User: Which surface does this 75-residue minibinder cover on its target, the UPF0738 protein BkAM31D_17295 from Bacillaceae?

Target: MKKLMVNKMTEEQDFLKAHLNEEINLELANSLKAGSRMLVDSDGLAFIYILENDTAFYYVTFEQSTWPYLKKLLVTNKSLILDLGNEKSIELTSMFEELTFLTENIDGNSNYGEVMEKAVKEVFN

Starting binder: KDYAALARRLAEEAMKDPELAEVAEEALEEVERKLAKSSPEEFDDIIEALLFQFKNVRREFYEEAKRRFEEFKEQ

Predicted complex (target, then binder):
Amino acid sequence: MKKLMVNKMTEEQDFLKAHLNEEINLELANSLKAGSRMLVDSDGLAFIYILENDTAFYYVTFEQSTWPYLKKLLVTNKSLILDLGNEKSIELTSMFEELTFLTENIDGNSNYGEVMEKAVKEVFN
Amino acid sequence: KDYAALARRLAEEAMKDPELAEVAEEALEEVERKLAKSSPEEFDDIIEALLFQFKNVRREFYEEAKRRFEEFKEQ
Repeated sequence: MKKLMVNKMTEEQDFLKAHLNEEINLELANSLKAGSRMLVDSDGLAFIYILENDTAFYYVTFEQSTWPYLKKLLVTNKSLILDLGNEKSIELTSMFEELTFLTENIDGNSNYGEVMEKAVKEVFN
Repeated sequence: KDYAALARRLAEEAMKDPELAEVAEEALEEVERKLAKSSPEEFDDIIEALLFQFKNVRREFYEEAKRRFEEFKEQ
């Protein structure tokens, strides 16, 4: 699994920004597209946004420390821009819709496990 | 080792569950496309992406599929 770990998030005037813990190779960054889909890693207590190119999936990983900013995304409906380094960025499209669905779907849902359900409720409800 | 055959078998089993069927059909198409264009070193990650899509909908199916994938890798 190719994970891209979000190190921190900031709120800008017109958007939210996510920063990775390391810079991505420029050629790779230029190949990536927003997949407009999110997944849950219930064992890792993380939300995942999919980036992809023709050959691979890359998992932008939002661990619990970032969830207060994900809550802010849901409250403000601001766009989320991922900084890939090398002056490259990508808008994580459909993040509001996907995250809304996931946080609502996790509430009261044993499919995700009790630990994940409680962690999500604490931040998102 | 035939990763495309594995992906197809797992997705076809998922399609027997109405809640997984649409996810499995869409995911299989994308996975087959990536397997055709990628190098062997990417294949495990591509199958894992397929499995993760099942996890969001039906965890018990995901756990069994993951077990079968681990066995497939060990052959």

Expert: It covers a group of target strands with a hydrophobic center made of Leu39, Ile48 and Phe57. Around this lie the target's Met1, Lys2 and Arg37, acidic stretches at Asp41 to Asp43 and Glu52 to Asp54, and the helical residues Asn111 and Tyr112. The binder meets them with its second, third and fourth helices. All structures and outcomes here are computed by a structure prediction model, with nothing measured in a lab.

User: What does the substitution of serine 38 to threonine do in the binder?

Expert: It ranks about the same as the parent, meaning the best design so far. Ser38, in the loop after the second helix, only grazes the target's Thr55. Threonine adds a methyl group and rests against that residue, but to no clear benefit, so serine stays.

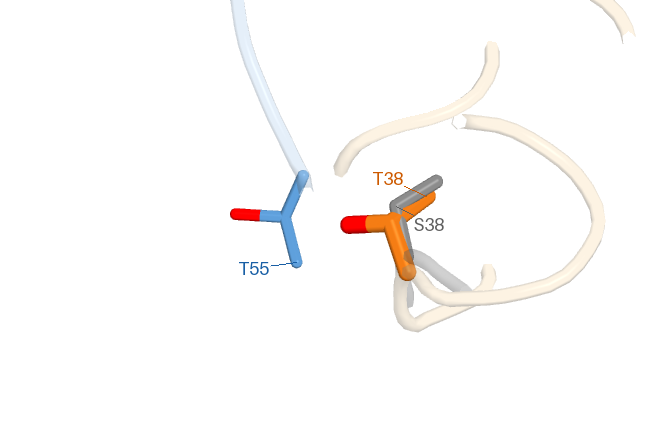
Serine 38 to threonine beside the target's Thr55, with the old side chain gray, the new one orange and target residues blue. Only one of the repeated predictions is pictured each time, with dashes for its possible hydrogen bonds; some don't hold up in repeat predictions, and the text doesn't count them.

User: And lysine 34 to arginine?

Expert: This step ranks far worse. From the second helix, Lys34 forms a salt bridge with the target's Glu52, hydrogen bonds to its Asn53 backbone and lies along its Thr55, Ala56 and Phe57. The arginine variant has no reliable placement. Since the charge is preserved, the broader guanidinium tip may be a poor fit.

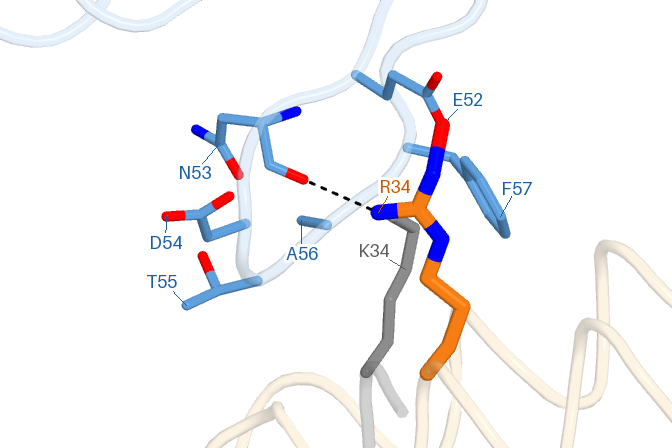
Lysine 34 to arginine, with target residues Glu52 through Phe57.

User: What about glutamate 42 to histidine together with asparagine 56 to phenylalanine?

Expert: The pair is predicted to destabilize the complex. In the parent's third helix, Glu42 pairs with the target's Lys2. Asn56 touches the target's Leu39, hydrogen bonds to its Val40 backbone, and uses its own backbone to bond with target residues Asn111 and Tyr112. The variant's pose is uncertain, and neither substitution can be blamed separately.

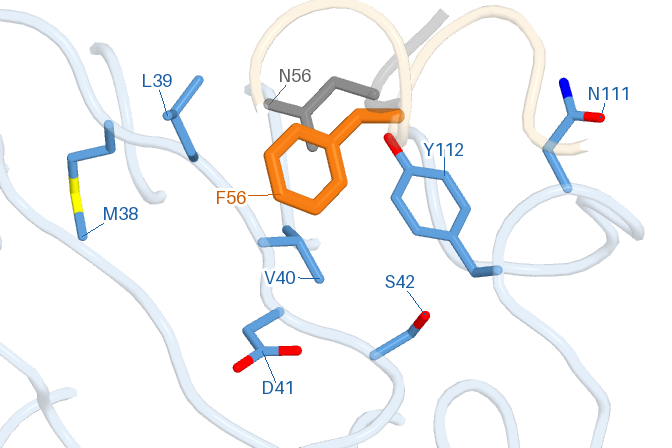
Asparagine 56 to phenylalanine, with the target's Met38 through Ser42, Asn111 and Tyr112.

User: How does aspartate 45 to methionine fare?

Expert: It ranks worse. Asp45, on the third helix, holds the target's N-terminus through a hydrogen bond to the Met1 backbone and a salt bridge with Lys2. No dependable pose emerges for methionine, but it lacks the carboxylate suited to both contacts, which plausibly explains the drop.

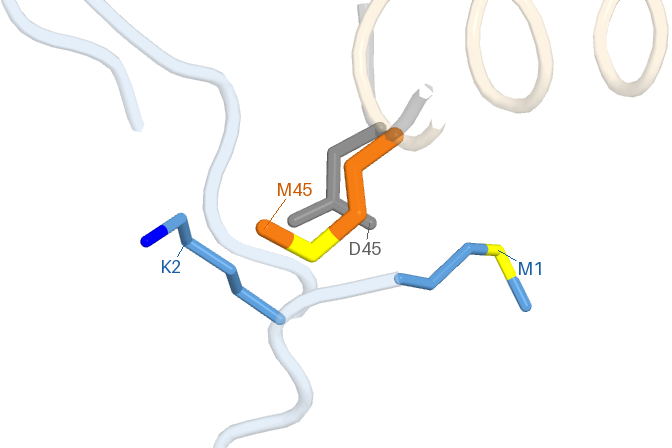
Aspartate 45 to methionine near the target's Met1 and Lys2.

User: Suppose we combine lysine 34 to asparagine with arginine 59 to leucine?

Expert: That ranks far worse. Arg59, on the fourth helix, hydrogen bonds to the target's Ser42 and pairs with its Asp43, much as the binder's Lys34 pairs with the target's Glu52. Both acidic stretches lose a positive partner, a likely cause, though the variant cannot be placed with confidence and each substitution's share is unknown.

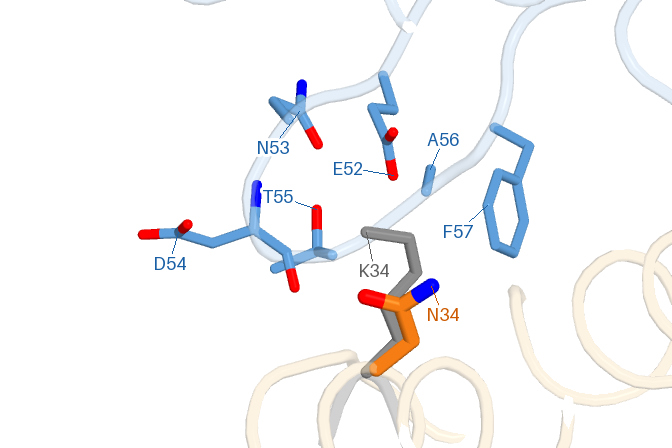
Lysine 34 to asparagine, overlaid on the parent's pose, with target residues Glu52 through Phe57.

User: What happens with asparagine 56 to leucine?

Expert: It is predicted to destabilize the complex, so the starting design is still the parent. Leucine is close to asparagine in size, but its side chain cannot hydrogen bond to the target's Val40 backbone. That may be the cost, although the modelled pose is too uncertain to confirm it.

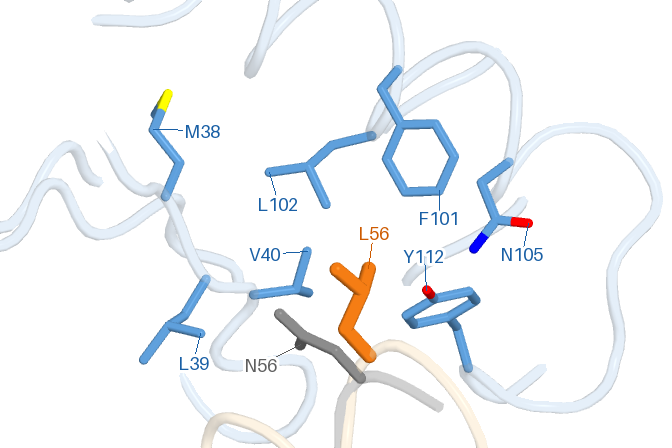
Asparagine 56 to leucine among target residues including Leu39, Val40, Phe101 and Tyr112.

User: And glutamate 30 to valine?

Expert: This ranks far better and becomes the parent. Glu30, on the second helix, lies against the target's Phe57 but brings a negative charge close to its Glu52. Valine keeps the contact with the ring and carries no charge. The gain probably comes from relieving that repulsion while giving the ring a nonpolar neighbor.

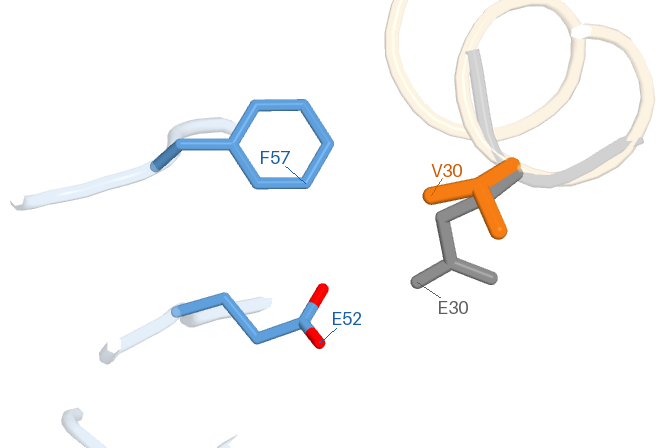
Glutamate 30 to valine beside the target's Glu52 and Phe57.

User: With Val30 in place, what does phenylalanine 52 to leucine do?

Expert: It ranks far worse. From the third helix, Phe52 spreads across the target's Met1, Leu39, Val40, Asp41, Ile48 and Tyr59. Of these, leucine reaches only Leu39 and Tyr59, suggesting that the smaller side chain leaves the center of the interface underfilled.

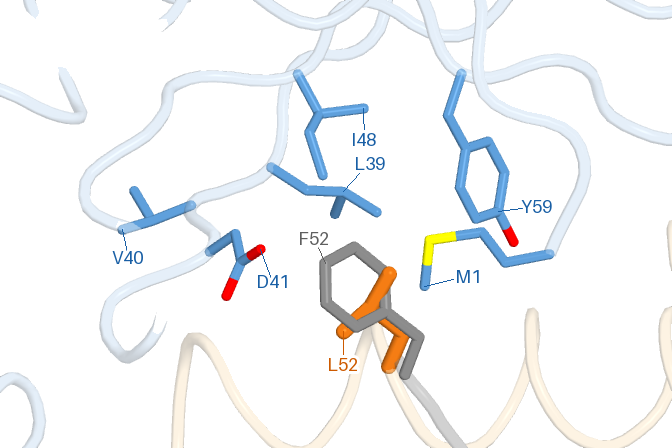
Phenylalanine 52 to leucine, with the target's Met1, Leu39, Val40, Asp41, Ile48 and Tyr59.

User: How about valine 57 to arginine?

Expert: The prediction is a strongly destabilized complex. Val57, on the third helix, hardly meets the target's Asn111. Arginine gains a backbone hydrogen bond to it, but the binder's Lys55 loses its own, and the binder's Glu48 loses its bond to the target's Met1 backbone. The long side chain may shift how the helix sits.

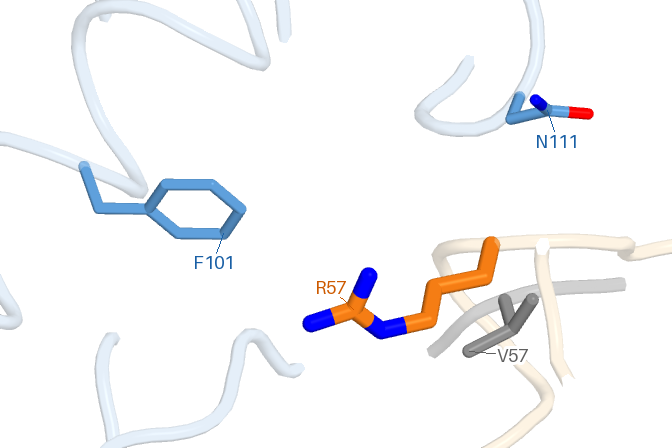
Valine 57 to arginine near the target's Phe101 and Asn111.

User: What comes of aspartate 45 to proline?

Expert: The step ranks worse. Aspartate's bonds to the target's Met1 and Lys2 disappear, and proline makes no lasting contact in their place. Proline can also strain a helix, but methionine ranks worse here too, so the missing carboxylate is the simpler shared explanation.

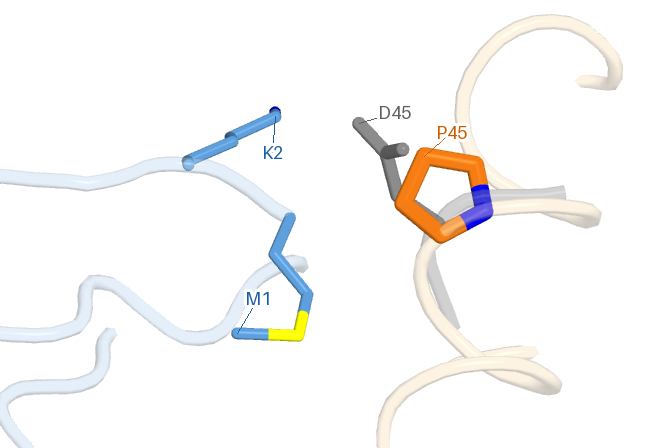
Aspartate 45 to proline, with the target's Met1 and Lys2.

User: And lysine 34 to tyrosine?

Expert: It ranks far below the parent, and its position on the target is unresolved. Tyrosine cannot replace lysine's salt bridge with the target's Glu52, and a rigid ring may not follow the surface along target residues Thr55 to Phe57 as a flexible chain does.

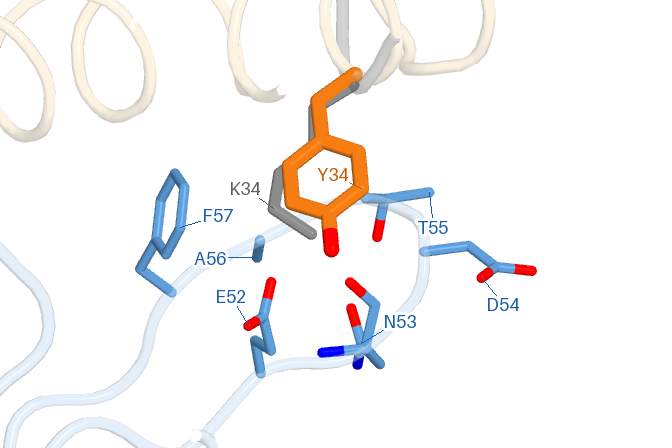
Lysine 34 to tyrosine, overlaid on the parent's pose, with target residues Glu52 through Phe57.

User: What does asparagine 56 to histidine give?

Expert: It is predicted to destabilize the complex greatly. Histidine leans on the target's Tyr112, giving up asparagine's packing against target residues Leu39 and Val40 and all its hydrogen bonds across the interface. A backbone bond to the target's Asn111 also moves from the binder's Lys55 to its Val57. Polarity alone seems insufficient, perhaps because the ring cannot bond from the same position as an amide.

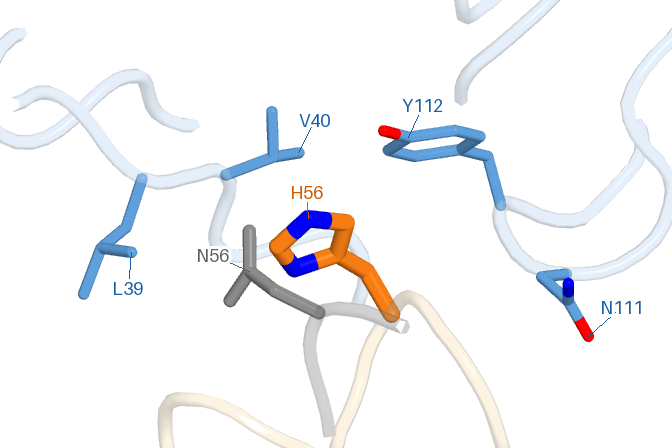
Asparagine 56 to histidine, with the target's Leu39, Val40, Asn111 and Tyr112.

User: How does serine 38 to histidine compare?

Expert: It ranks far worse. In this parent, Ser38 hydrogen bonds to the backbone of the target's Thr55. The histidine variant yields no trustworthy pose. Given that threonine is tolerated, the ring may simply be too bulky for this loop position.

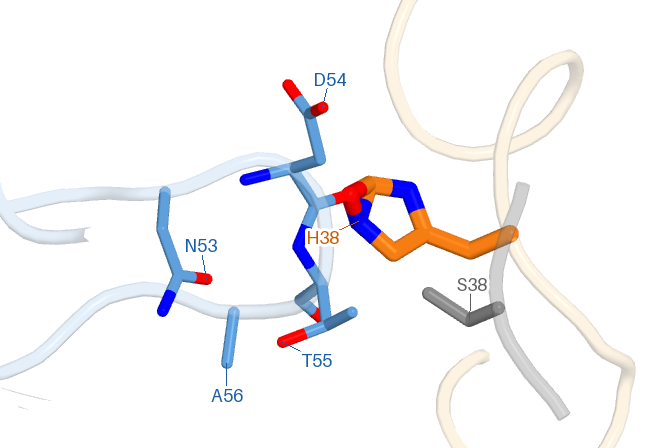
Serine 38 to histidine beside target residues Asn53 through Ala56.

User: What about lysine 34 to isoleucine plus glutamate 42 to asparagine?

Expert: Together they rank far worse. Ile34 lies along target residues Asp54 to Phe57 but lacks lysine's bonds to the target's Glu52 and Asn53, while Asn42 loses the salt bridge with the target's Lys2. Elsewhere, the binder's Val31, Ser38 and Ala49 gain contacts, and its Glu48, Lys55 and Asn56 lose hydrogen bonds. Added packing apparently does not repay the polar losses, though the two substitutions cannot be separated.

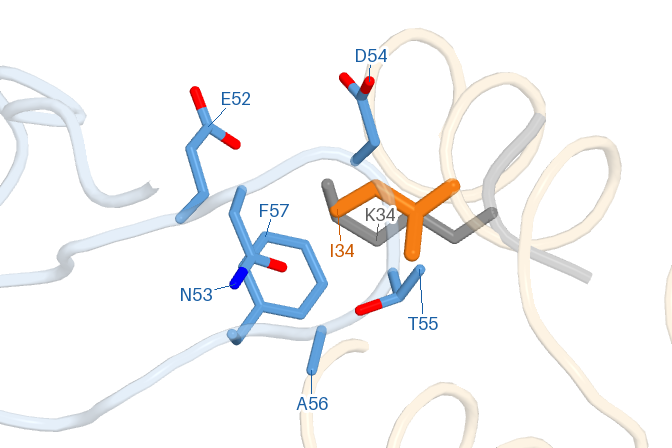
Lysine 34 to isoleucine, with target residues Glu52 through Phe57.

User: And phenylalanine 52 to leucine combined with asparagine 56 to glutamine?

Expert: This ranks level with the parent, which is retained. Leu52 touches only the target's Met1 and Tyr59. Gln56 preserves asparagine's hydrogen bonds, and the binder's Arg59 gains one to the target's Asn111 backbone. Because the leucine alone ranks far worse, glutamine appears to compensate for it.

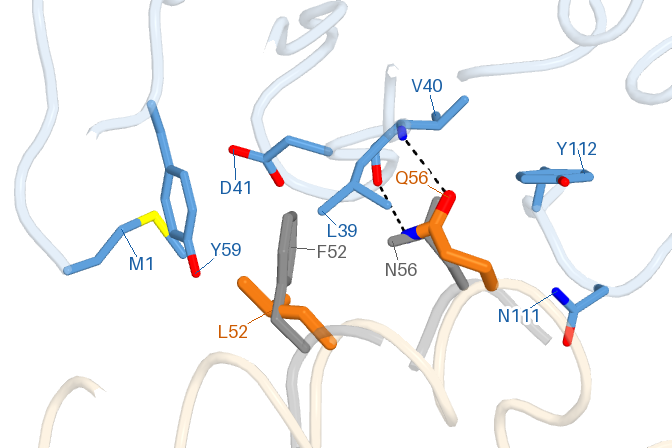
Phenylalanine 52 to leucine and asparagine 56 to glutamine, with target residues including Met1, Leu39, Val40, Tyr59 and Asn111.

User: What is the effect of glutamate 42 to aspartate?

Expert: The ranking is essentially unchanged, and glutamate stays. The shorter acid still pairs with the target's Lys2, so side chain length seems to matter little here. The binder's Arg59 again picks up a bond to the target's Asn111 backbone, without evident benefit.

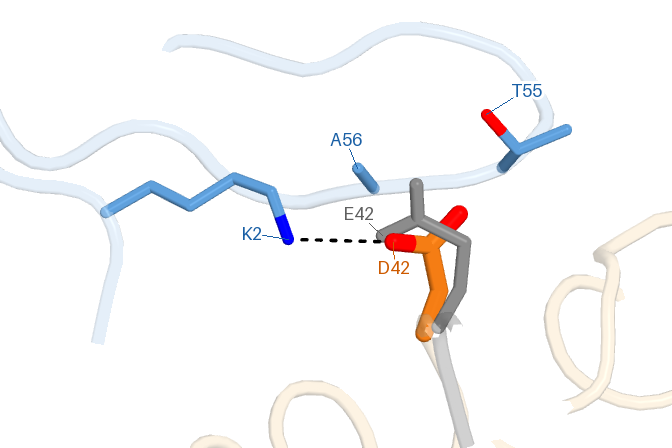
Glutamate 42 to aspartate near the target's Lys2, Thr55 and Ala56.

User: And lysine 34 to histidine?

Expert: It ranks far worse. Histidine hydrogen bonds to the target's Asn53 and Ala56 backbones and keeps much of the packing, but the salt bridge with the target's Glu52 passes to the binder's Arg33. Farther off, the binder's Asp45 and Glu48 lose their bonds to the target's Met1, and the binder's Lys55 loses its bond to the target's Asn111. Accommodating the ring may unsettle the rest of the interface.

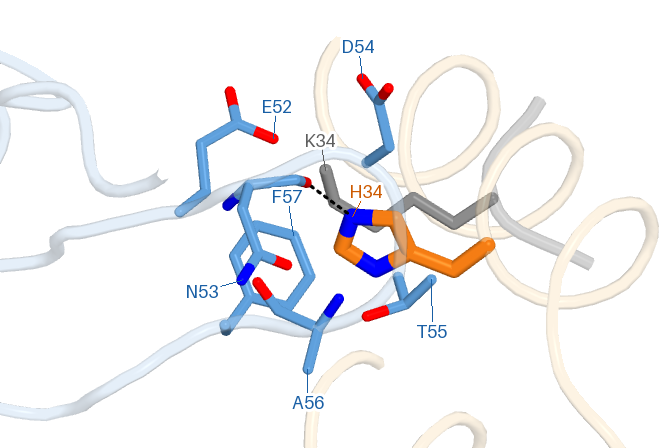
Lysine 34 to histidine, with target residues Glu52 through Phe57.

User: What does asparagine 56 to glutamine do on its own?

Expert: It is predicted to stabilize the complex and is carried forward. Glutamine keeps the packing against the target's Leu39 and Val40 and the hydrogen bonds to its Val40, Asn111 and Tyr112. The binder's Ser38 trades its hydrogen bond to the target's Thr55 for packing. Such similar contacts do not explain the gain, though an extra methylene might let the amide reach its partner more comfortably.

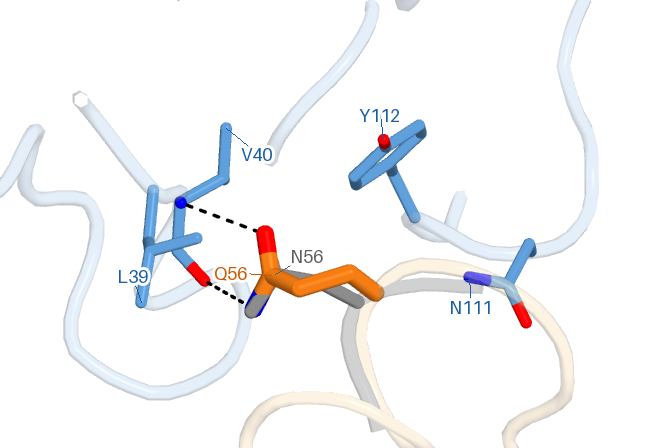
Asparagine 56 to glutamine, with the target's Leu39, Val40, Asn111 and Tyr112.

User: How about serine 38 to alanine along with glutamine 53 to glutamate?

Expert: The pair ranks better, and both are kept. Ala38 rests against the target's Thr55 as serine does. On the third helix, Glu53 retains glutamine's contact with the target's Leu39 and adds a salt bridge with its Arg37. The binder's Lys34 also shifts some packing from the target's Glu52 to its Asp54. The new charge pair is a plausible contributor, but neither substitution is tested alone.

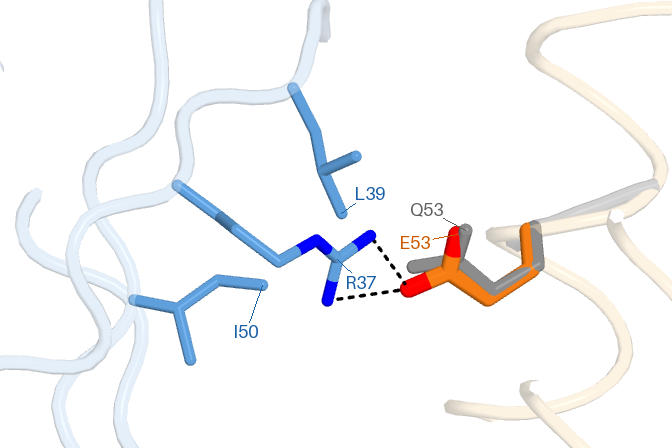
Glutamine 53 to glutamate, with the target's Arg37, Leu39 and Ile50.

User: Which design ranks best overall?

Expert: The one combining glutamate 30 to valine, serine 38 to alanine, glutamine 53 to glutamate and asparagine 56 to glutamine. It ranks far better than the start, and its interface is predicted with confidence.

Its sequence: KDYAALARRLAEEAMKDPELAEVAEEALEVVERKLAKASPEEFDDIIEALLFEFKQVRREFYEEAKRRFEEFKEQ

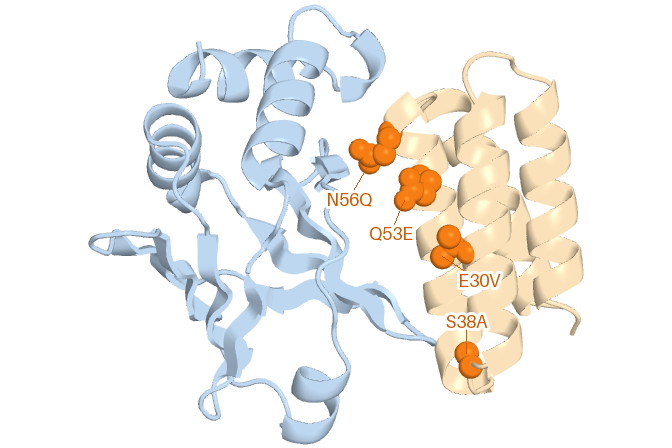
The whole final complex, with the target pale blue, the binder pale orange and side chains that differ from the start as orange spheres.

User: So what does this target want from a binder?

Expert: At the center, the predictions favor nonpolar side chains: a large aromatic, Phe52, over the target's Leu39, Ile48 and Tyr59, and an uncharged Val30 against its Phe57. Binder position 56 does best with an amide that reaches the target's Val40 backbone, with glutamine ahead of asparagine. Position 38 suits a small residue.

Around the edge, they favor complementary charges. The binder's Lys34 pairs with the target's Glu52, and every variant replacing it ranks far worse, even with arginine. The binder's Asp45 holds the target's Met1 and Lys2, and either acid serves at position 42. The best design also sets Glu53 against the target's Arg37, Lys37 against its Asp54, and Lys55 and Arg59 against its Asp43, though no step isolates these pairs.

The predictions argue against an acid at binder position 30, a ring at 38, loss of the carboxylate at 45, a smaller side chain at 52, leucine or rings at 56, and arginine at 57.